Nanobody mutants against a FinO-like protein

An arginine on one helix of the target, a fertility inhibition FinO-like protein from Cyanobacteriota, sits among the CDR1 and CDR3 loops of the starting nanobody. All structures here are computed, and each change in binding is a prediction about the modelled interface, not a measurement.

Target, possibly one domain of the protein: MQAKSEITLKFSGELPTATPAANKKVEVSLTDQNGIVFTALINAKSWRKAETNTSEFGDWAGAISGKLGQRTDNGFEVVDAGIQIFQKKAKESKPEEGTAVAEAGAAS

Starting nanobody: QVQLQESGGGLVQPGGSLRLSCAASGDISKLYRMGWYRQSPGKQRELVATILKNGGTNHVYSVKGRFTISRENAKNAWYLQMNSLKPEDTGVYYCHAEDDDFGQSWGQGTQVTVSS

The predicted pose of the binder on its target:
Amino acid sequence: MQAKSEITLKFSGELPTATPAANKKVEVSLTDQNGIVFTALINAKSWRKAETNTSEFGDWAGAISGKLGQRTDNGFEVVDAGIQIFQKKAKESKPEEGTAVAEAGAAS
Amino acid sequence: QVQLQESGGGLVQPGGSLRLSCAASGDISKLYRMGWYRQSPGKQRELVATILKNGGTNHVYSVKGRFTISRENAKNAWYLQMNSLKPEDTGVYYCHAEDDDFGQSWGQGTQVTVSS
């Protein structure tokens, strides 16, 4: 019997830390509230788009989603991973926590 | 791919400052991202700071307010000004570049030791 696991890791405020990887990917790490570390390979072009979106959107939410992969020392790999950044519709403005310092400048 | 060489590492007391330099073999105005990573003993290599082609910078939380990345396109170099150094900043510092086609280049590393 084999179960299939899918996972969605939601975040806001800042993008996760990314490190260059082979095959035009970036390795991204997220730690959840239980201290479990999820590592994912994200297409580097998608990562650049996410950087631009967080720079251009005022209030945003992000998600990295994929299939749960192999166990690692501190958690799991996430395979077939993708990233999406969503602009939140304001019904009432939310205060931004920790003033965004990653106003990136990938303005096109 | 450009070739990268770090300089400016050394031994410094806590609270001190160092300026790291990364010299590139080619025109850095064509690079999309220039950065600094470090590897502390017993840990994986981690991001410290990046500067994008458009001038945008990002610094990880642990170094914000203490470290500043900058570049000089005319000299094909970028820098990491490190102030208020702590023992936790000890490690090998690597410069890194990513071109528009996602090609990656790494330097060989320079040792920074902050010792009390």
């Amino acid at each position: 019997m084999q179960a299939k696991s899918e996972i969605t890791l939601k975040f806001s405020g800042e993008l996760p830390t990314a490190t260059p990887a082979a095959n035009k990917k970036v390795e991204v790490s997220l730690t959840d509230q239980n201290g479990i570390v999820f590592t994912a390979l994200i297409n580097a072009k998608s990562w650049r788009k996410a950087e631009t979106n967080t720079s251009e959107f005022g209030d945003w939410a992000g998600a990295i989603s994929g299939k749960l992969g192999q166990r690692t020392d501190n958690g799991f790999e996430v395979v077939d991973a993708g990233i999406q950044i969503f602009q939140k519709k304001a019904k009432e403005s939310k205060p931004e926590e920790g003033t965004a310092v990653a106003e990136a400048g990938a303005a096109s | 791919q450009v070739q990268l060489q770090e300089s400016g590492g050394g031994l410094v007391q806590p609270g001190g400052s160092l300026r790291l330099s990364c010299a590139a073999s080619g025109d850095i105005s064509k690079l999309y991202r220039m950065g600094w990573y470090r590897q502390s003993p017993g840990k994986q290599r981690e991001l410290v700071a990046t500067i994008l082609k458009n001038g945008g910078t990002n610094h990880v939380y642990s170094v914000k307010g203490r470290f500043t990345i900058s570049r000089e396109n005319a000299k094909n170099a970028w820098y990491l000004q490190m102030n208020s150094l702590k023992p936790e900043d000890t490690g090998v510092y690597y410069c890194h570049a990513e071109d528009d086609d996602f090609g990656q280049s790494w330097g060989q590393g320079t040792q920074v030791t902050v010792s009390s």

That arginine is target R48. The site also includes helical A44, K45 and E51, strand residues T19 and P20, and loop residues E14, T17 and K24. Numbering is sequential along each chain, not an antibody scheme. Every mutation is in the nanobody and is made on the running best, initially the starting sequence.

Mutant 1. R33Q/D101Q. In CDR1, R33 forms a salt bridge with target E51 while lying near the like charge of target R48; in CDR3, D101 only grazes target K24. Predicted affinity decreases sharply, and the model cannot place the nanobody reliably. Losing the salt bridge may outweigh any relief of repulsion, though D101Q could contribute.

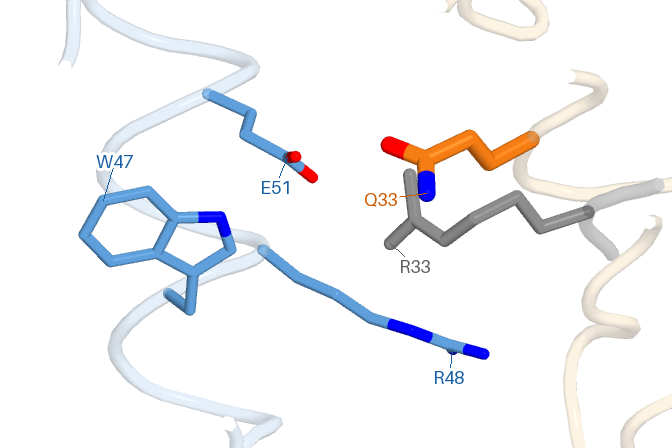
R33Q near target W47, R48 and E51, with the old side chain gray, the new one orange and target residues blue. In every panel, a dashed line is a polar contact in that particular model; the discussion ignores those that don't recur across predictions.

Mutant 2. R33Y/D100N. R33 again gives up its charge opposite target E51, this time alongside CDR3 residue D100, which has a backbone hydrogen bond with target R48. The pair is expected to hurt badly, and no dependable binding mode emerges. Tyrosine cannot replace an ion pair, which may be the problem.

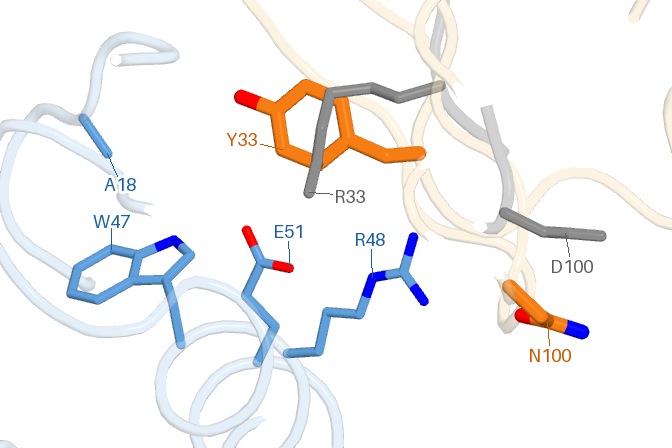
R33Y/D100N with target A18, W47, R48 and E51.

Mutant 3. D100N/F102Q. D100 is hydrogen-bonded to target R48, and F102 in CDR3 lies against target K24, A44, K45 and R48. The modelled interaction gets much weaker, with the placement uncertain. Alanine and the long carbon stems of lysine and arginine offer a greasy surface that probably suits phenylalanine better than glutamine.

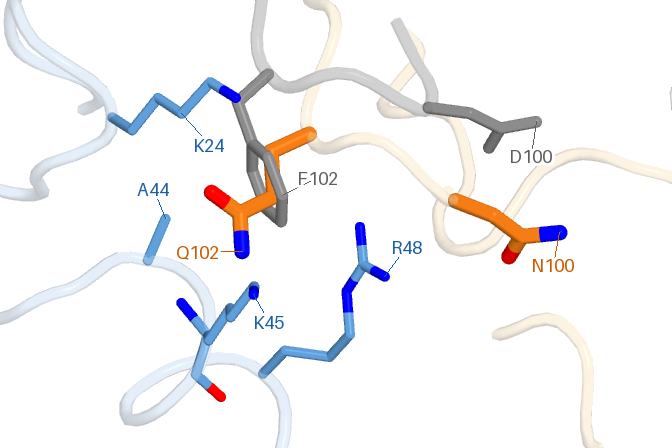
D100N/F102Q with target K24, A44, K45 and R48.

Mutant 4. R33H/E98Y. Both original residues make salt bridges, R33 with target E51 and CDR3 residue E98 with target R48. This mutant scores far below the running best and has no trustworthy docking. Mostly neutral histidine and neutral tyrosine would give up the charge pairing along the helix.

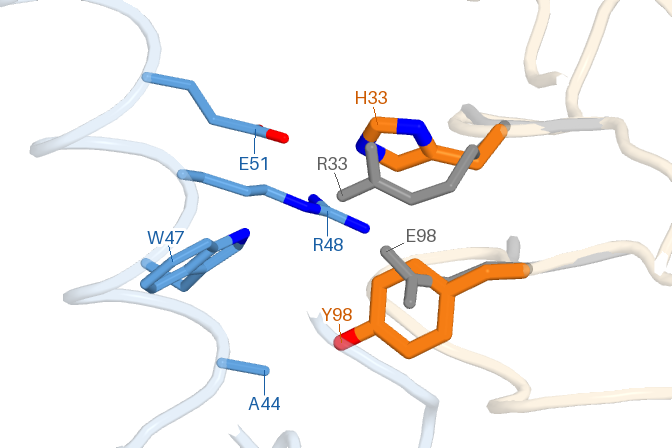
R33H/E98Y overlaid on the earlier pose, with target A44, W47, R48 and E51.

Mutant 5. N58V/H96F. N58 in CDR2 has no consistent target contact, while H96 in CDR3 rests on target P20. The change is predicted to diminish binding greatly. V58 still finds no steady partner and F96 still meets P20, but the nanobody shifts and framework Y37 loses target T19. The larger, nonpolar ring may sit differently on the strand.

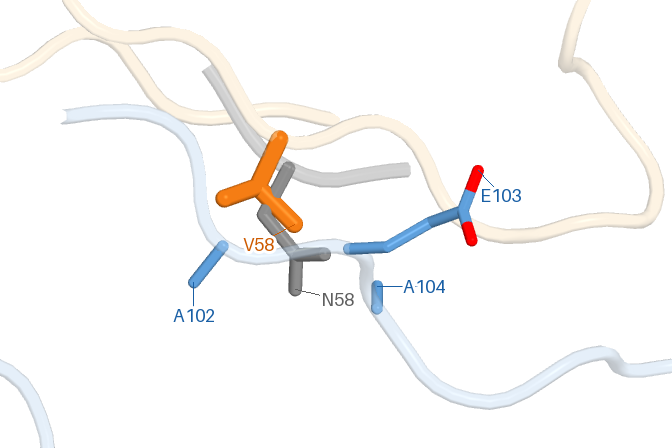
N58V with target A102, E103 and A104.

Mutant 6. E98D/Q104E. E98 pairs with target R48, and Q104 in CDR3 leans on target P20. Predicted affinity falls steeply, leaving no well-defined complex. Aspartate keeps the charge but may be too short to reach R48, and glutamate puts a charge beside a nonpolar proline. Either could be responsible.

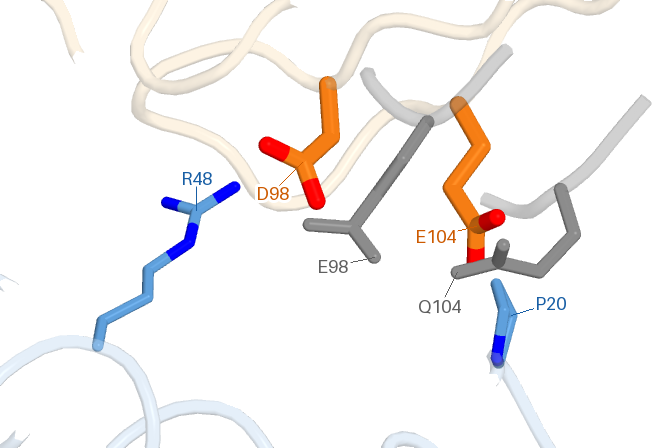
E98D/Q104E with target P20 and R48.

Mutant 7. D100N/Q104N. D100 holds a backbone hydrogen bond with target R48, and Q104 touches target P20. The modelled interaction gets stronger, and this becomes the running best. Both asparagines keep the old contacts, so these do not explain the gain or assign it to either mutation. D100N is evidently tolerable here, which points toward R33Y and F102Q as the trouble in mutants 2 and 3.

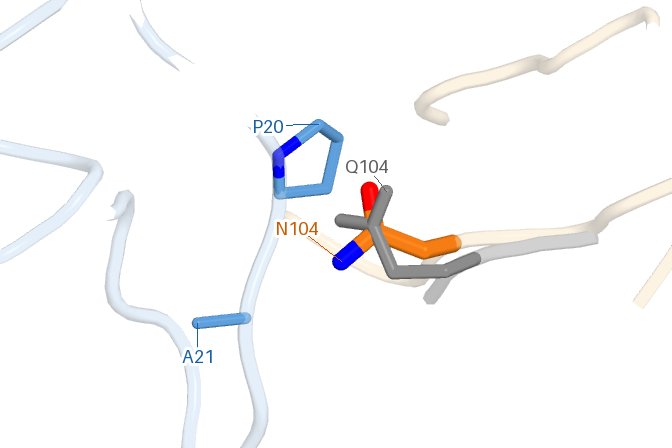
Q104N with target P20 and A21.

Mutant 8. T57P/N104E. T57 in CDR2 has no regular partner on the target; N104 sits against target P20. The pair is expected to hurt severely, and the model settles on no clear arrangement. Glutamate at 104 recurs from mutant 6, suggesting that charge is unwelcome there, although proline could also distort CDR2.

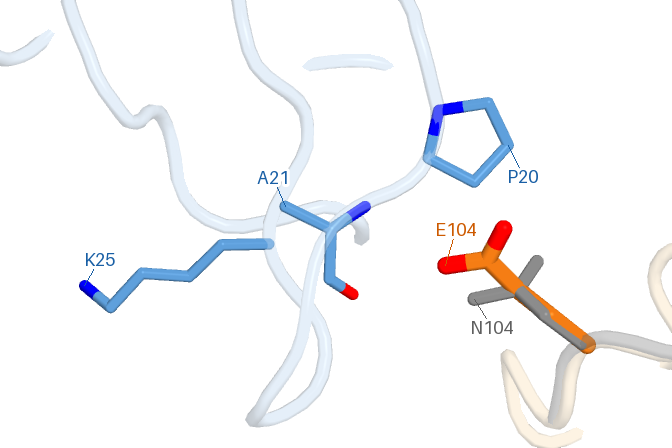
N104E overlaid on the earlier pose, with target P20, A21 and K25.

Mutant 9. Y32D/N104H. Y32 in CDR1 lies along target R48, and N104 contacts target P20. Predicted affinity decreases by a wide margin. D32 keeps touching R48 and adds a salt bridge, while H104 stays on P20. Nanobody R33 and L52 gain packing against target E51, and Y61 gains a backbone hydrogen bond with target E14. However, framework L47 leaves target T17, and N100 loses its bond to R48. The new ion pair may be a poor trade for that bond and the aromatic ring.

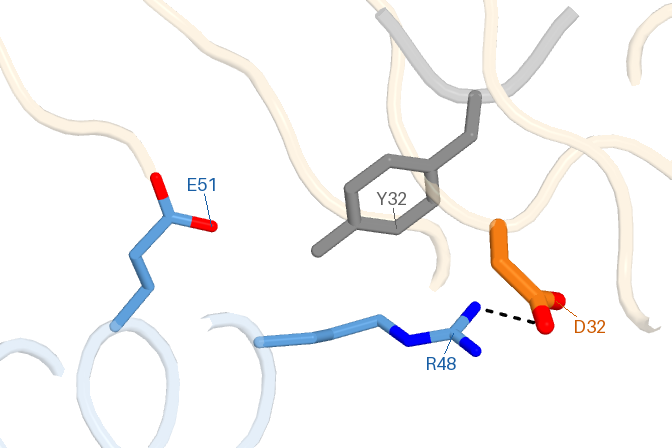
Y32D with target R48 and E51.

Mutant 10. H96W/N104L. Both original side chains rest against target P20. The modelled interaction becomes far weaker. Tryptophan and leucine still reach the proline, and nanobody R33 now lies close to the like charge of target R48. That repulsion may contribute, and extra hydrophobic bulk seems to bring no benefit around P20.

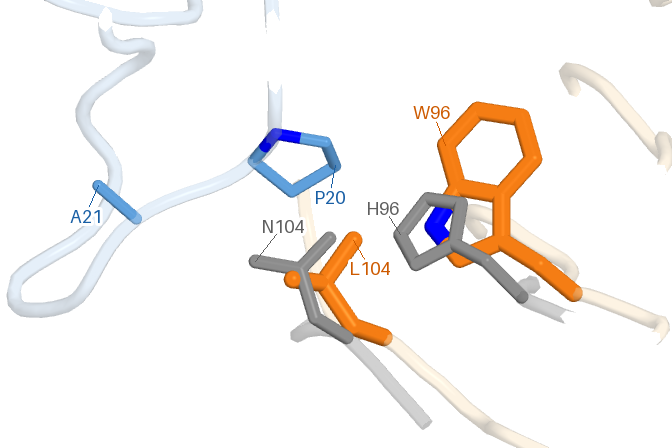
H96W/N104L with target P20 and A21.

Mutant 11. H96I/F102E. H96 touches target P20, while F102 covers target K24, A44, K45 and R48. The mutant scores far below the running best, with no reliable orientation. Glutamate might seem to suit such basic neighbors, but as in mutant 3, their carbon stems may need nonpolar cover. H96I could add to the loss.

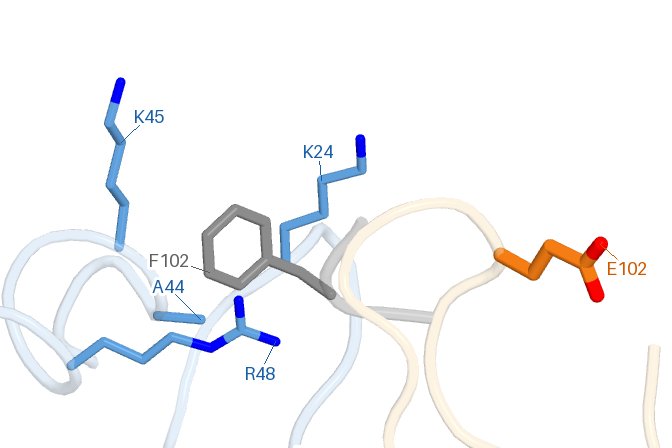
F102E overlaid on the earlier pose, with target K24, A44, K45 and R48.

Mutant 12. H96Q/N104Y. The mutations replace the histidine and asparagine that lie against target P20. They are predicted to diminish binding substantially. Y104 keeps its contact, but Q96 only brushes the proline. Histidine's compact ring may fit this spot especially well, or tyrosine may be too large for its position.

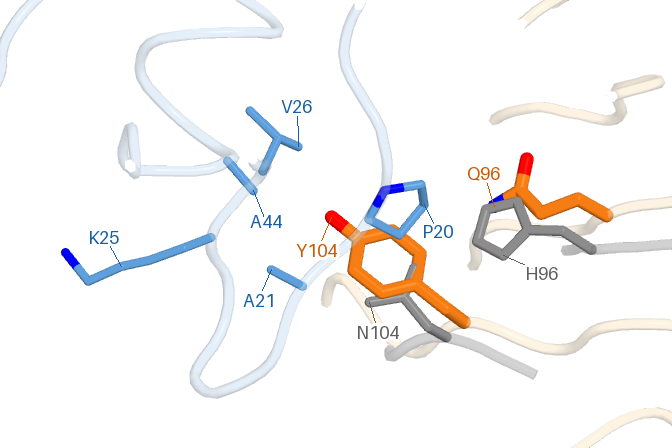
H96Q/N104Y with target P20, A21, K25, V26 and A44.

Mutant 13. Y32F/F102L. Y32 contacts target R48, and F102 spans target K24, A44, K45 and R48. Predicted affinity decreases, though less than in the preceding losses. Both replacements keep their partners. In CDR2, L52 gains contact with target E51 and N54 hydrogen-bonds to target S55, but framework Y37 and L47 lose target T19 and T17. Leucine may preserve the greasy contact while filling the space less well.

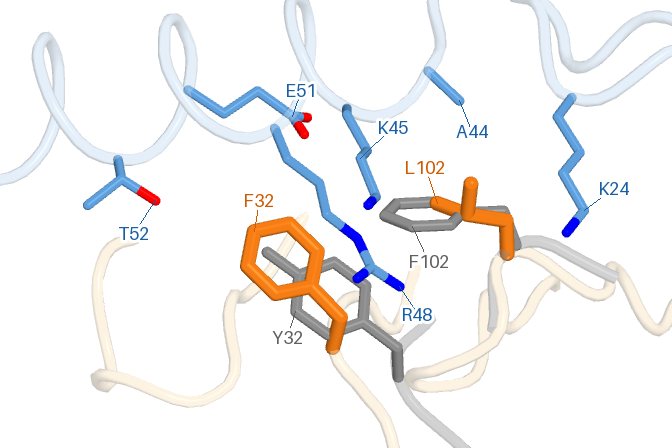
Y32F/F102L with target K24, A44, K45, R48, E51 and T52.

Mutant 14. E98Y/D99E. Both CDR3 acids engage target R48, E98 through a salt bridge and D99 through a backbone hydrogen bond. The modelled interaction weakens drastically, and the binding geometry is unresolved. As in mutant 4, tyrosine removes the charge at 98, and a longer acid next door apparently cannot stand in.

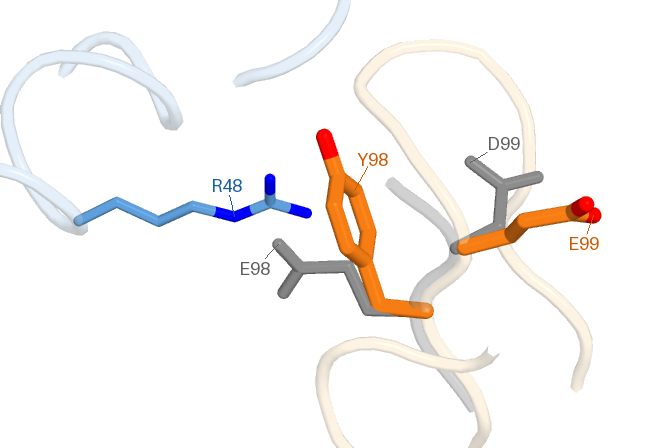
E98Y/D99E overlaid on the earlier pose, with target R48.

Mutant 15. Y32F/L52I. Y32 lies against target R48, while L52 has no lasting target contact. The pair is predicted to boost binding and joins D100N/Q104N in the new running best. F32 stays on R48, I52 meets target E51, N54 hydrogen-bonds to target S55, and framework K64 adds packing to its salt bridge with target E14. Closer seating of CDR2 on the helix may explain the gain. Similar CDR2 contacts appear in mutant 13, so isoleucine alone cannot be credited, and the comparison makes F102L the likelier liability there.

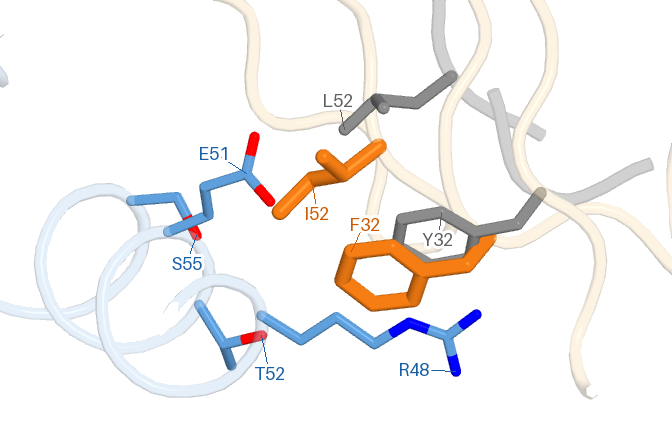
Y32F/L52I with target R48, E51, T52 and S55.

Mutant 16. F32Q/T50Q. F32 rests on target R48, and T50 in CDR2 makes only glancing contact with target E51. Predicted affinity drops a long way. The glutamines keep those contacts, and D101 gains a backbone hydrogen bond with target K24, but the I52, N54 and K64 gains of mutant 15 disappear. Losing the ring or enlarging residue 50 may unseat CDR2.

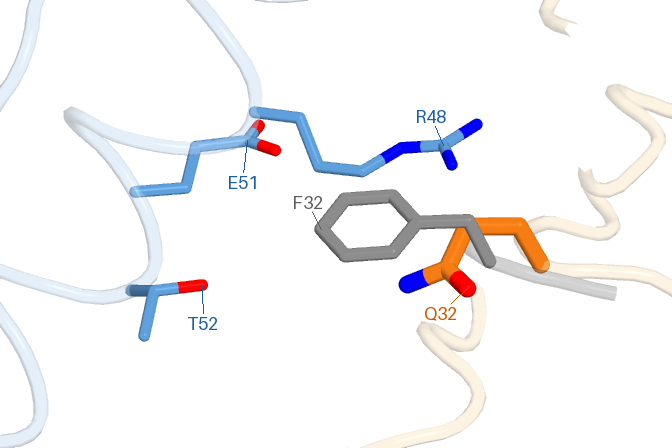
F32Q with target R48, E51 and T52.

Mutant 17. F32Y/E98R. Both original residues meet target R48, F32 by packing and E98 by a salt bridge. The change is expected to hurt greatly, and no credible complex forms in the model. Tyrosine at 32 is compatible with earlier running bests, so the likelier cause is E98R, which sets positive charge against positive charge.

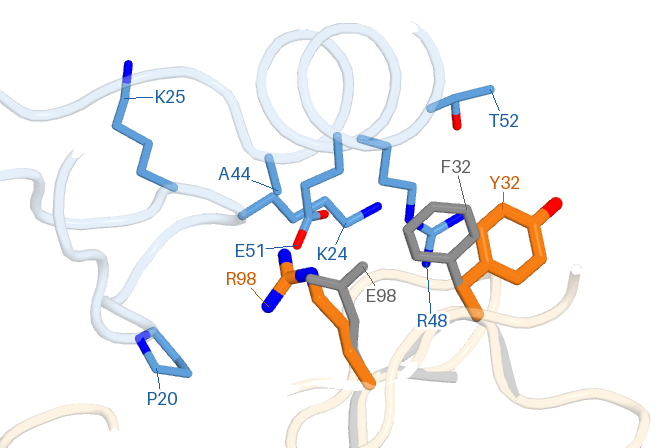
F32Y/E98R overlaid on the earlier pose, with target P20, K24, K25, A44, R48, E51 and T52.

Mutant 18. G56T/N100F. G56 in CDR2 skims target S55, and N100 has the backbone hydrogen bond with target R48. This mutant scores below the running best. F100 keeps the bond, as expected of a backbone contact, and D101 gains a salt bridge and backbone hydrogen bond with target K24. But T56 has no steady contact, I52 and N54 lose the helix, Y37 loses a hydrogen bond to the backbone of target A18, and R33 nears R48. Replacing flexible glycine may disturb CDR2, though N100F is not ruled out.

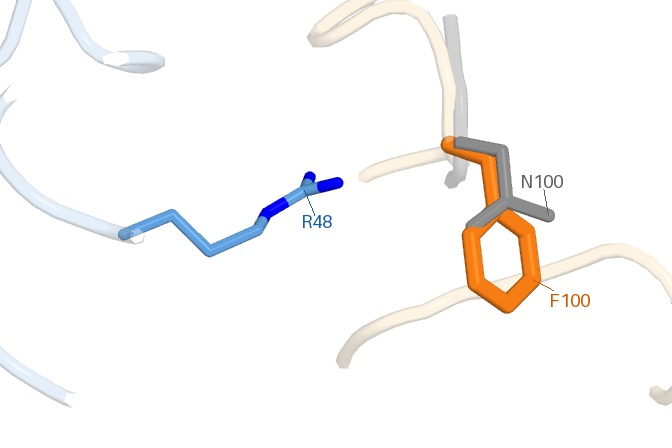
N100F with target R48.

The best design overall is mutant 15, carrying Y32F/L52I/D100N/Q104N. Its modelled interface is confident, and it scores far above the start.

Final nanobody: QVQLQESGGGLVQPGGSLRLSCAASGDISKLFRMGWYRQSPGKQRELVATIIKNGGTNHVYSVKGRFTISRENAKNAWYLQMNSLKPEDTGVYYCHAEDNDFGNSWGQGTQVTVSS

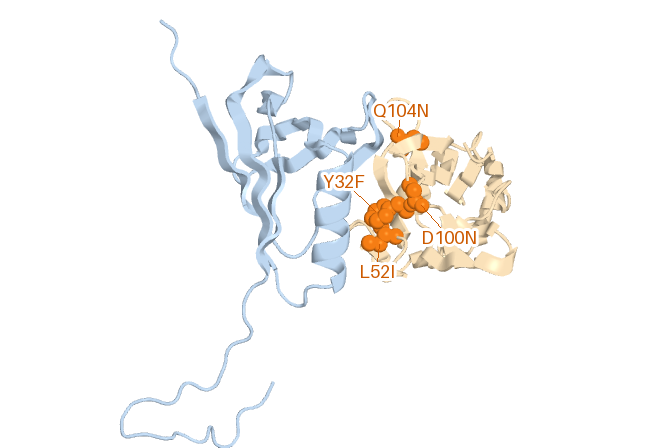
The final complex, with the target pale blue, the nanobody pale orange and side chains that differ from the start as orange spheres.

The predictions favor a binder that surrounds target R48 with an aromatic ring at 32, glutamate at 98 and backbone hydrogen bonds from 99 and 100. They favor phenylalanine at 102 over the nonpolar parts of target K24, A44, K45 and R48. Further along the helix, R33 pairs with target E51, I52 rests against it, and N54 bonds to target S55. Target P20 is best covered by histidine at 96 and a small neutral amide at 104, with framework Y37 and W106, while K64 pairs with target E14.

The predictions disfavor removing the charge at 33, altering E98, placing polar side chains at 32 or 102, and adding bulk or acid around target P20. Because mutations come in pairs, these preferences are inferences. Conservative changes that preserve existing contacts fare best in the models, and a new salt bridge does not guarantee higher predicted affinity.